# Substitutions in an antibody Fv against a bacterial GIY-YIG domain-containing protein

The target was a bacterial GIY-YIG domain-containing protein.

Target sequence: MVWSLYILRCGDGTLYTGVATDVARRLGEHQAQGPKAAKYVRGRAPLELVHTREVGTRSEALKEEWRIKRLSRAQKEALLLV

Starting Fv, numbered sequentially along each chain: VH: QVQLVQSGAEVKKPGSSVKVSCKASGGSSRLPGASWVRQAPGQGLEWMGWINTVLNTTNYAQKFQGRVIITADESSNTAYMELNSLKSEDTAVYYCAKKVPLKIGGGPTPYSYEFTIWGQGTMVTVSS VL: DIVLTQTPLSLPVSLGDQASISCRSSQSLLDLNGYNSLHWYLQKPGQSPKLLIYKASNRYSGVPDRFSGSGSGTDFTLKISRVEAEDLGVYFCSQDNYNGRATFGAGTKLELK

Here is the predicted structure of the unmutated complex.
């Protein structure tokens, strides 16, 4: 089972980082804005997927998620410009 | 506004290597990465790969896997593309390029990230 | 890898003609946000490529409205309503997606008859 990292741009302009084995399913759950959506993204629609990539094991993906979440806002914006 | 300035033209022998530089200036204090695209004389564009230093990742086109190394030096704000085991068919102009966010509508989202900033190109000629 | 097939490879025109260039993708380019990740570039002789159209139908800043893009899924078209001398060159379609990989069509040379 391969875990992917993904980044959403929220309606307020902020960025949300998450991990999933199925990014399309997880994005749909967030976009539905119900109890399966992450707390952070509720009330921040519309949501736009701006980045995704395969990482590997769950442990590796969670480690990468934590690293990305610690980046400054400027660094997160910059990663999308490559 | 960001400008990308590449190193000068090079003439190489078959079997050797070339390393092309791409320095960003004018808008960003940091180069988070770059994409590389080449074009043989009279031919189309061929994406080679990219580096993203914020994500600590590289991605190479299958054709170049094993021969291309794309790196970046944050202290000099410069990206590099190295191509090894050169052959005559590697004779091409090599471009670096950077994506820019483009609005798709009137709201705060969504965005498209597309290549709008290109270096001037570096001609690499491989001949015996 | 996704393959983009452009037709025609050469398109001779007279100034003032309408021109139409096709790009067909080996896979659907509809992304998870509901946009078609198909883009058009023009490369004039001796110059770097320049973006014309992004996400199938959006004109980049400064691109005249005689350029229009259309299509979805696997079939896309770039149209020029009245060709001007500055429009001559090679047109490329391209795709990219969230995994960072990109590909280009082989190009269509728009040239005078």
């Amino acid at each position: 089972m391969v875990w992917s990292l993904y980044i959403l741009r929220c309606g307020d302009g902020t960025l949300y980082t998450g991990v999933a084995t199925d990014v399309a399913r997880r994005l749909g759950e967030h976009q539905a804005q119900g109890p399966k959506a992450a707390k952070y993204v509720r009330g921040r629609a519309p949501l736009e997927l701006v980045h995704t990539r395969e990482v590997g094991t769950r442990s590796e993906a969670l480690k990468e998620e934590w690293r990305i979440k610690r980046l400054s806002r400027a660094q997160k914006e910059a990663l999308l410009l490559v | 506004q960001v400008q990308l300035v590449q190193s000068g033209a090079e003439v190489k022998k078959p079997g050797s290597s070339v390393k092309v530089s791409c320095k960003a200036s004018g808008g960003s204090s940091r180069l988070p990465g770059a994409s590389w695209v080449r074009q043989a004389p009279g031919q189309g564009l061929e994406w080679m790969g990219w580096i993203n230093t914020v994500l600590n990742t590289t991605n190479y086109a299958q054709k170049f896997q094993g021969r291309v190394i794309i790196t970046a030096d944050e202290s000099s704000n410069t990206a590099y593309m190295e191509l090894n085991s050169l052959k005559s068919e590697d004779t091409a102009v090599y471009y670096c390029a950077k994506k820019v966010p483009l609005k798709i509508g009137g709201g705060p989202t969504p965005y498209s990230y597309e290549f709008t900033i290109w270096g001037q190109g570096t001609m690499v000629t491989v001949s015996s | 890898d996704i393959v983009l097939t452009q037709t025609p490879l050469s398109l001779p025109v007279s100034l003032g003609d309408q021109a139409s260039i096709s790009c067909r993708s080996s896979q659907s380019l509809l992304d998870l946000n509901g946009y078609n990740s198909l883009h058009w570039y023009l490369q004039k002789p001796g110059q770097s490529p320049k973006l014309l159209i992004y996400k199938a139908s959006n004109r980049y800043s400064g691109v005249p409205d005689r350029f229009s893009g259309s299509g979805s899924g696997t079939d896309f078209t770039l149209k020029i309503s009245r060709v001007e001398a500055e429009d001559l060159g090679v047109y490329f379609c391209s795709q990219d997606n969230y995994n960072g990989r990109a590909t280009f069509g082989a190009g269509t040379k728009l040239e005078l008859k």

All structures and binding outcomes here were computed, and none was measured experimentally.

## Light-chain Leu32Met

Light-chain Leu32, in CDR-L1, rested against target Ala24 and Leu49. With methionine there, computed binding stayed about level, so the starting design remained the parent. Methionine kept those contacts and reached target Val23, apparently to little benefit.

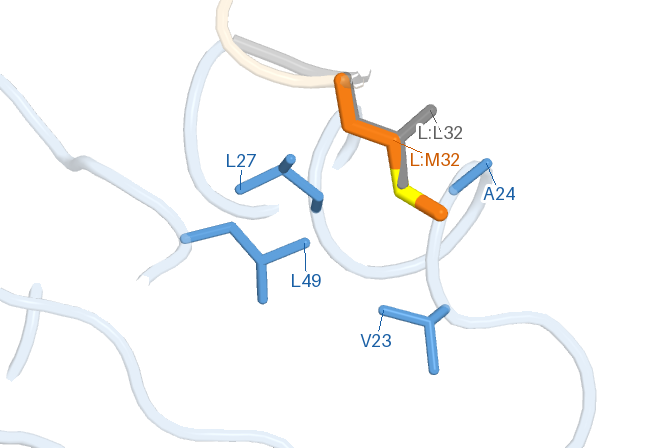
Light-chain Leu32Met, with the old side chain gray, the new one orange, and target Val23, Ala24, Leu27 and Leu49 blue. Each close-up shows one of several predicted models, with close polar atoms joined by dashes; the text counts only contacts that most of the models share.

## Heavy-chain Leu55Arg + Thr57Asn + Lys99His

In CDR-H2, Leu55 touched target Leu79 and hydrogen-bonded through its backbone to target Arg67, while Thr57 grazed target Arg53. Lys99, in CDR-H3, lay against target Leu81 and Val82 and shared a backbone hydrogen bond with the former.

Predicted affinity decreased sharply, and the mutant was dropped. It could not be placed reliably on the target. An arginine near target Arg67 may have been repelled, but no substitution could be blamed individually.

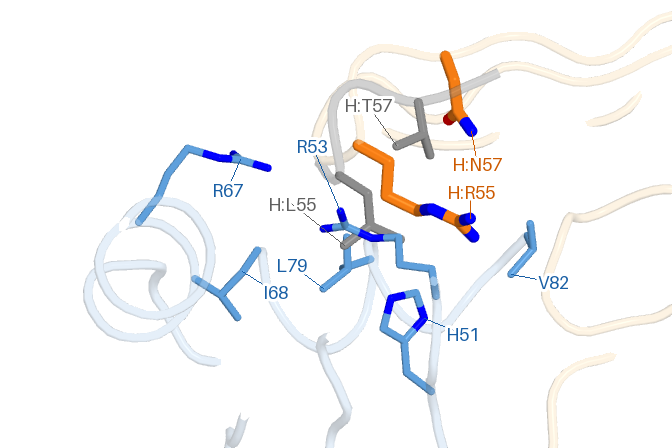
Heavy-chain Leu55Arg + Thr57Asn, with target Arg53, Arg67, Ile68 and Leu79.

## Heavy-chain Gly33Arg

Gly33, in CDR-H1, only brushed target Val82. Arginine was predicted to impair binding and was not kept. No trustworthy bound structure emerged, though a long, charged side chain may have lacked room where glycine fitted.

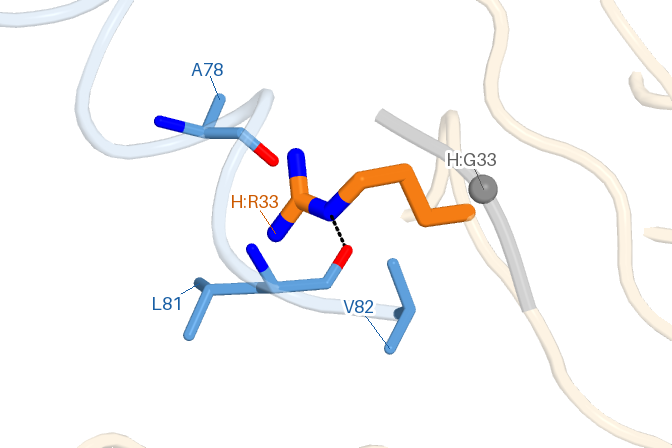
Heavy-chain Gly33Arg, with target Ala78, Leu81 and Val82.

## Light-chain Leu32Ile

The leucine against target Ala24 and Leu49 was exchanged for its isomer. Predicted affinity hardly moved, and the parent stood. Isoleucine retained those neighbours and added target Leu27, suggesting that similarly sized hydrophobic residues served this patch about equally.

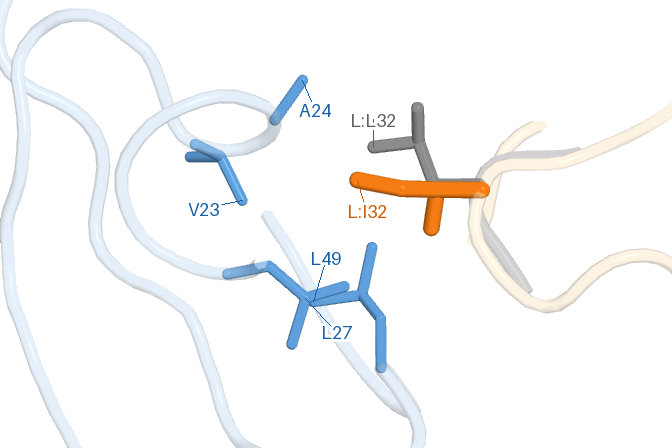
Light-chain Leu32Ile, with target Val23, Ala24, Leu27 and Leu49.

## Heavy-chain Val100Thr

Val100, in CDR-H3, had no consistent contact with the target. Computed binding went up with threonine, and this mutant became the parent.

The new residue merely grazed target Leu81, so direct contacts did not explain the gain. Threonine has valine's shape with a hydroxyl replacing a methyl, which may have suited the loop's conformation or exposure to water.

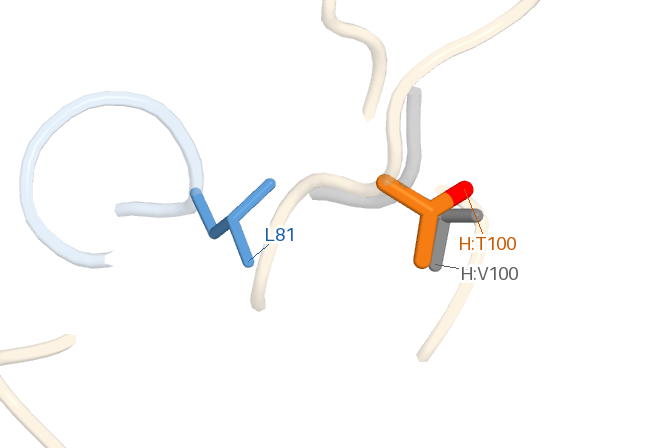
Heavy-chain Val100Thr, with target Leu81.

## Heavy-chain Lys98Leu + Lys99Ile + light-chain Leu32Met

Heavy-chain Lys98 brushed target Leu81, while heavy-chain Lys99 bonded to that residue's backbone and touched target Val82. Light-chain Leu32 met target Ala24 and Leu49. The combination was expected to hurt binding and was set aside.

Heavy-chain Leu98 remained marginal, and light-chain Met32 again added target Val23. Heavy-chain Ile99 still touched target Leu81 but lost the hydrogen bond and the Val82 contact. Nearby, heavy-chain Tyr111 gained contact with target Arg9, and heavy-chain Tyr113 parted from target Leu81. A looser hold on the target's C-terminus was a plausible cause, although Lys99Ile was not tested alone.

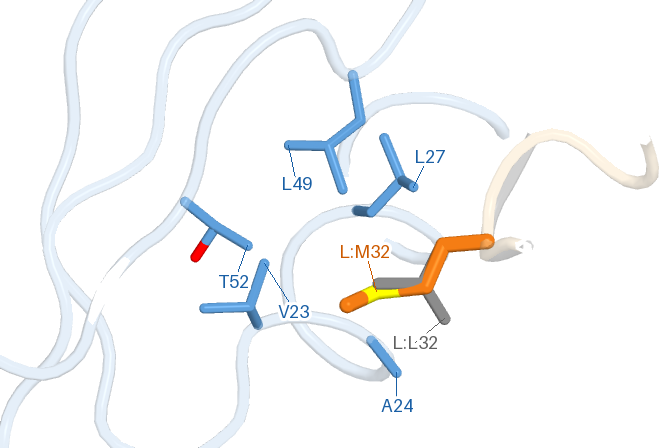
Light-chain Leu32Met, with target Val23, Ala24, Leu49 and Thr52.

## Light-chain Leu32Met on the Val100Thr parent

Methionine alone again replaced the leucine beside target Ala24 and Leu49. Computed binding was essentially unchanged, and leucine stayed. Methionine reached target Val23, while light-chain Tyr98 traded packing against target Thr52 for a backbone hydrogen bond with it. This neutral result pointed to the heavy-chain substitutions as the previous mutant's problem.

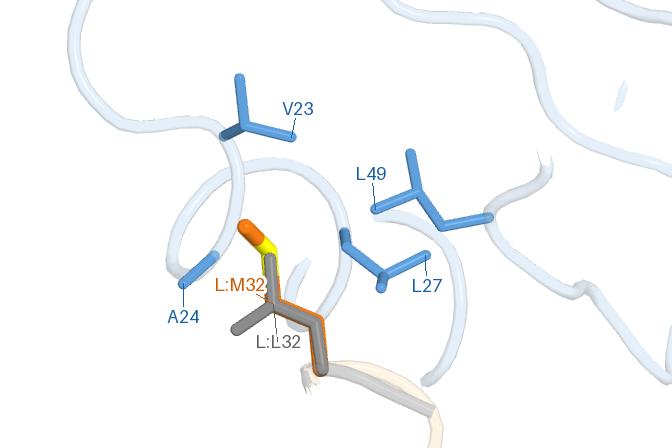
Light-chain Leu32Met, with target Val23, Ala24, Leu27 and Leu49.

## Heavy-chain Lys99Met + light-chain Asn33His + Tyr98Val

Heavy-chain Lys99 held target Leu81 and Val82. Light-chain Asn33, in CDR-L1, touched target Glu48 and Leu49 and hydrogen-bonded to the latter's backbone. Light-chain Tyr98, in CDR-L3, covered target Leu49, His51 and Thr52.

Computed binding went down steeply, so the parent was retained. The modelled complex was too uncertain for its contacts to be read. Disturbing anchors in several loops at once probably removed too much support.

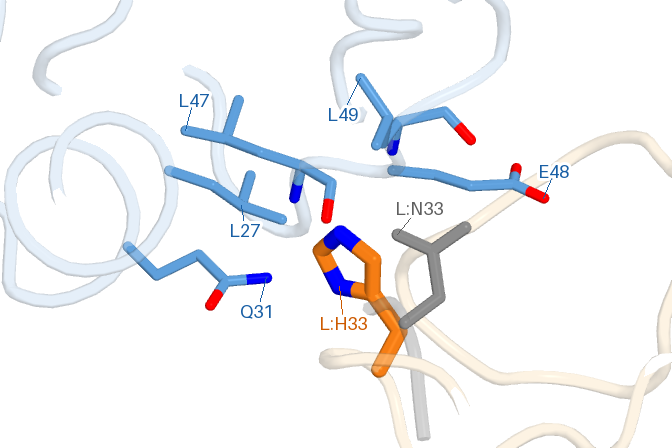
Light-chain Asn33His, overlaid on the parent's pose, with target Leu47, Glu48 and Leu49.

## Light-chain Asn33Phe

Phenylalanine replaced the asparagine bonded to the backbone of target Leu49. It was predicted to impair binding severely and was discarded.

The ring lay against target Arg9, Cys10, Pro46 and Glu48. Light-chain Leu32 lost target Leu49, and heavy-chain Pro32 lost target Val82. A phenyl ring cannot replace an amide's hydrogen bond, and that loss probably let the Fv shift.

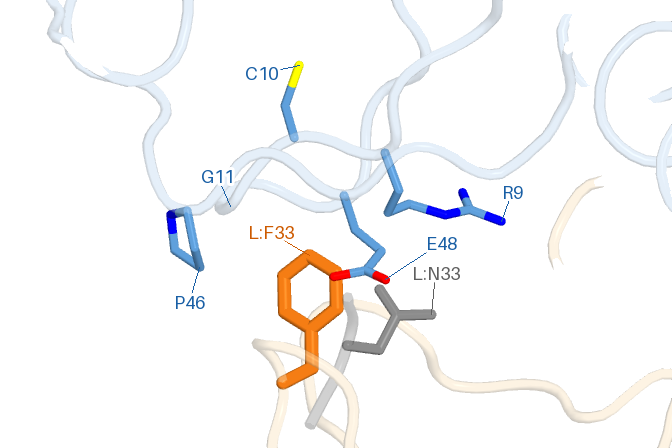
Light-chain Asn33Phe, with the parent overlaid on the new pose, near target Arg9, Cys10, Pro46 and Glu48.

## Heavy-chain Gly33Phe + Pro110Lys + light-chain Leu32Met

Heavy-chain Gly33 skimmed target Val82, Pro110 in CDR-H3 leaned on target Glu48, and light-chain Leu32 touched target Ala24 and Leu49. Predicted affinity decreased greatly, and none of the substitutions was kept.

Light-chain Met32 preserved leucine's contacts, while heavy-chain Lys110 scarcely reached target Glu48 despite their opposite charges. Heavy-chain Phe33 pressed against target Leu81 and Val82. Heavy-chain Tyr113 gained a hydrogen bond to target Glu77, but CDR-H2 lost its bonds to target Leu79 and Arg67, and heavy-chain Pro32 left target Val82. Bulk in place of glycine may have displaced neighbouring loops, though losing the rigid proline could also have mattered.

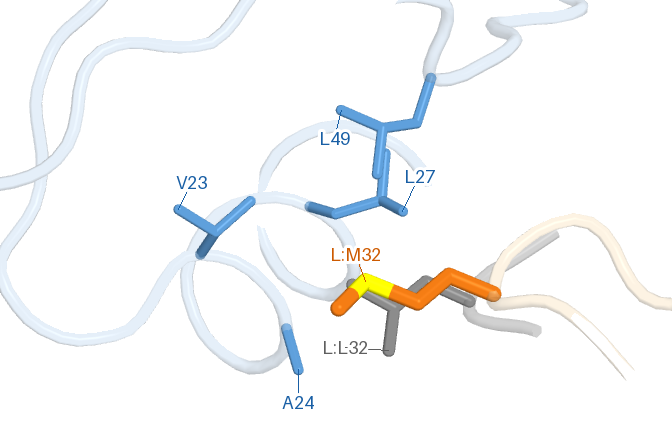
Light-chain Leu32Met, with target Val23, Ala24, Leu27 and Leu49.

## Heavy-chain Asn52Met

Asn52, in CDR-H2, hydrogen-bonded to the backbone of target Leu79 and touched target Val82. With methionine, predicted affinity increased greatly, and this mutant, still carrying Val100Thr, became the parent.

Methionine nestled among target His51, Leu79 and Val82. Heavy-chain Trp50 gained target Arg53, and heavy-chain Leu55 settled against target Arg67 and Ile68. In exchange, heavy-chain Pro32 lost target Val82, and heavy-chain Val54 lost its bond to target Arg67 and its contact with Leu79. A flexible, nonpolar side chain apparently suited this largely hydrophobic spot well enough to outweigh the lost hydrogen bonds.

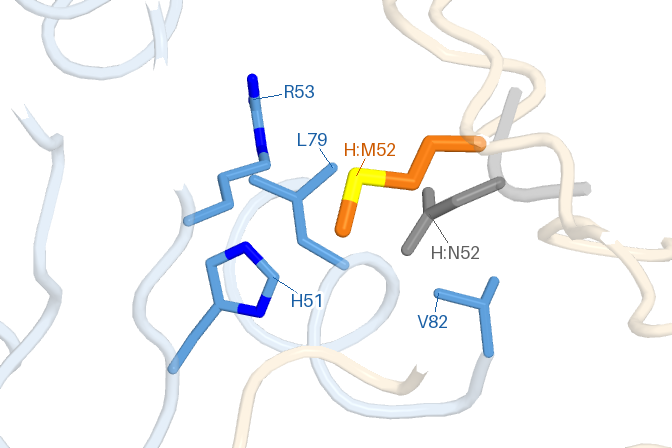
Heavy-chain Asn52Met, with target His51, Arg53, Leu79 and Val82.

## Light-chain Asn97Asp

Asn97, in CDR-L3, made glancing contact with target Thr52. Aspartate was expected neither to help nor to hurt, and was not adopted. It had no lasting target contact, and light-chain Leu32 slipped off target Leu27, suggesting that neither interaction mattered much.

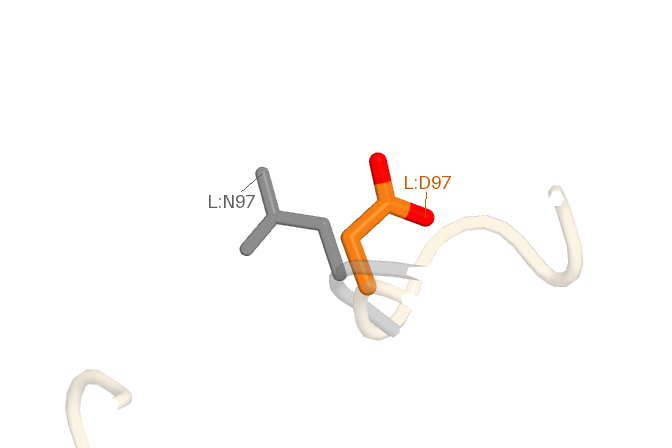
Light-chain Asn97Asp, with no target residue near enough to show.

## Heavy-chain Val54Ala

Val54, in CDR-H2, now sat against target Leu71 and Gln75. Shortening it left computed binding about the same, so valine remained. Alanine reached the same residues, implying that valine's extra methyl groups contributed little.

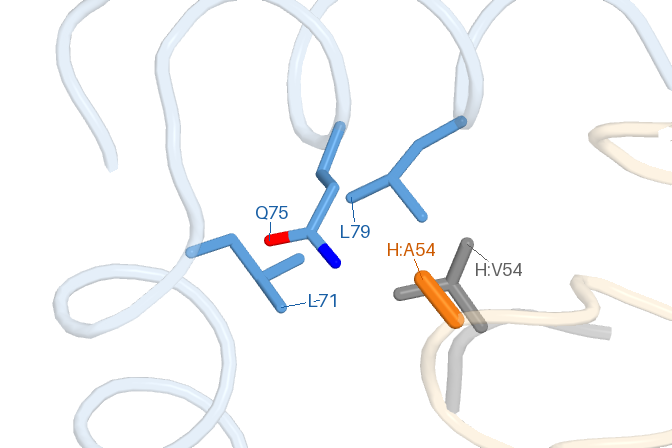
Heavy-chain Val54Ala, with target Leu71, Gln75 and Leu79.

## Heavy-chain Lys98Tyr + Phe115Leu + light-chain Tyr60Leu

In CDR-H3, Lys98 and Phe115 lightly touched target Leu81 and Val82, respectively. Tyr60, in CDR-L2, had no persistent target contact. Together the substitutions were predicted to improve binding, and all three entered the parent.

Heavy-chain Tyr98 only grazed target Leu81, and neither leucine engaged the target consistently, leaving the gain unexplained by contacts. Better support for the loops within the Fv was possible, but the credit belonged to the set.

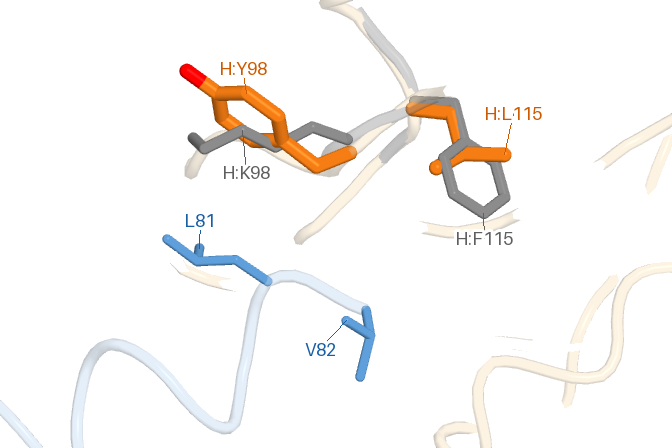
Heavy-chain Lys98Tyr + Phe115Leu, with target Leu81 and Val82.

## Light-chain Asn33Phe on the updated parent

Light-chain Asn33 still touched target Glu48 and bonded to the backbone of target Leu49. With phenylalanine, computed binding went down, and asparagine was retained.

This time the ring contacted target Leu8, Leu27, Gln31, Leu47, Glu48 and Leu49. Heavy-chain Val54 gained target Leu79, the heavy-chain Tyr111 backbone bonded to target Glu48, and light-chain Asn99 reached target Arg53. The broader contact apparently failed to offset losing asparagine's hydrogen bond and the packing of light-chain Leu32 against target Leu49.

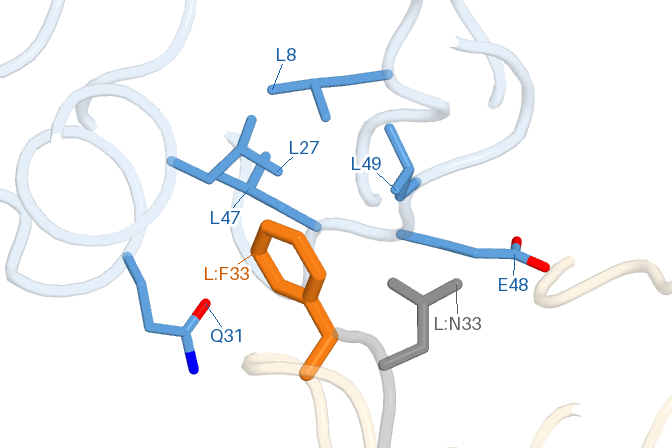
Light-chain Asn33Phe, with target Leu8, Leu27, Gln31 and Leu49.

## Heavy-chain Ser35Arg + light-chain Leu32Phe + Gly100Val

Ser35 in CDR-H1 and Gly100 in CDR-L3 both skimmed target Val82, while light-chain Leu32 covered target Ala24, Leu27 and Leu49. Predicted affinity decreased, and the parent stood.

Heavy-chain Arg35 lay against target Val82 and bonded to its backbone. In the light chain, Phe32 added target Val23, Val100 found no stable contact, and Tyr98 lost target Val50 and exchanged its backbone bond with target Thr52 for packing. Crowding by larger side chains may have disturbed CDR-L3, but their effects could not be separated.

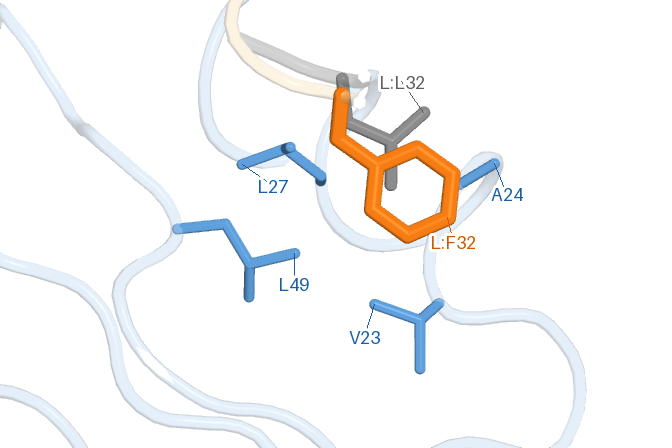
Light-chain Leu32Phe, with target Val23, Ala24, Leu27 and Leu49.

## Light-chain Asn33Ser

A shorter polar residue replaced the asparagine bonded to target Leu49. The substitution was expected to hurt binding and was not carried forward.

Serine bonded to the backbone of target Leu47 instead, and light-chain Leu32 again lost target Leu49. Taken with phenylalanine, this suggested that the position needed both asparagine's polarity and its reach.

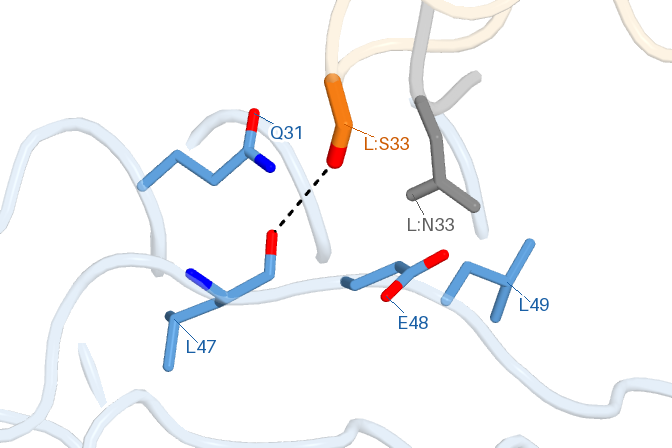
Light-chain Asn33Ser, with target Gln31, Leu47, Glu48 and Leu49.

## The resulting design and what the predictions favored

The best design carried heavy-chain Asn52Met + Lys98Tyr + Val100Thr + Phe115Leu + light-chain Tyr60Leu, and its computed binding was far better than the starting design's.

Final sequence: VH: QVQLVQSGAEVKKPGSSVKVSCKASGGSSRLPGASWVRQAPGQGLEWMGWIMTVLNTTNYAQKFQGRVIITADESSNTAYMELNSLKSEDTAVYYCAYKTPLKIGGGPTPYSYELTIWGQGTMVTVSS VL: DIVLTQTPLSLPVSLGDQASISCRSSQSLLDLNGYNSLHWYLQKPGQSPKLLIYKASNRLSGVPDRFSGSGSGTDFTLKISRVEAEDLGVYFCSQDNYNGRATFGAGTKLELK

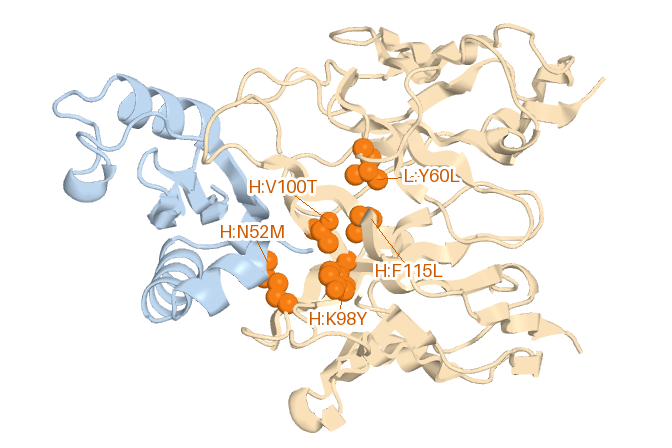
The final complex, with the target pale blue, the binder pale orange, and side chains differing from the start as orange spheres.

In the heavy chain, the predictions favored hydrophobic packing around the target's C-terminal region. Methionine at position 52 gave the clearest gain, flanked by aromatic Trp50 and aliphatic Leu55, while position 54 accepted valine or alanine. Heavy-chain Lys99 bonded to the backbone of target Leu81 and Val82, and heavy-chain Tyr113 combined a hydrogen bond to target Arg9 with packing against target Val50, Leu80 and Leu81.

In the light chain, they favored a medium-sized hydrophobic residue at 32, asparagine at 33 for the backbone of target Leu49, and retention of Tyr98 along the target strand from Leu49 to Thr52. Light-chain Tyr35 and heavy-chain Pro110 engaged target Glu48.

The predictions argued against replacing light-chain Asn33 or putting a bulky residue at heavy-chain Gly33. Replacing heavy-chain Lys99 also looked risky, though it was only tried in combinations. Extra contacts alone did not ensure higher predicted affinity, and some gains came from residues that hardly met the target.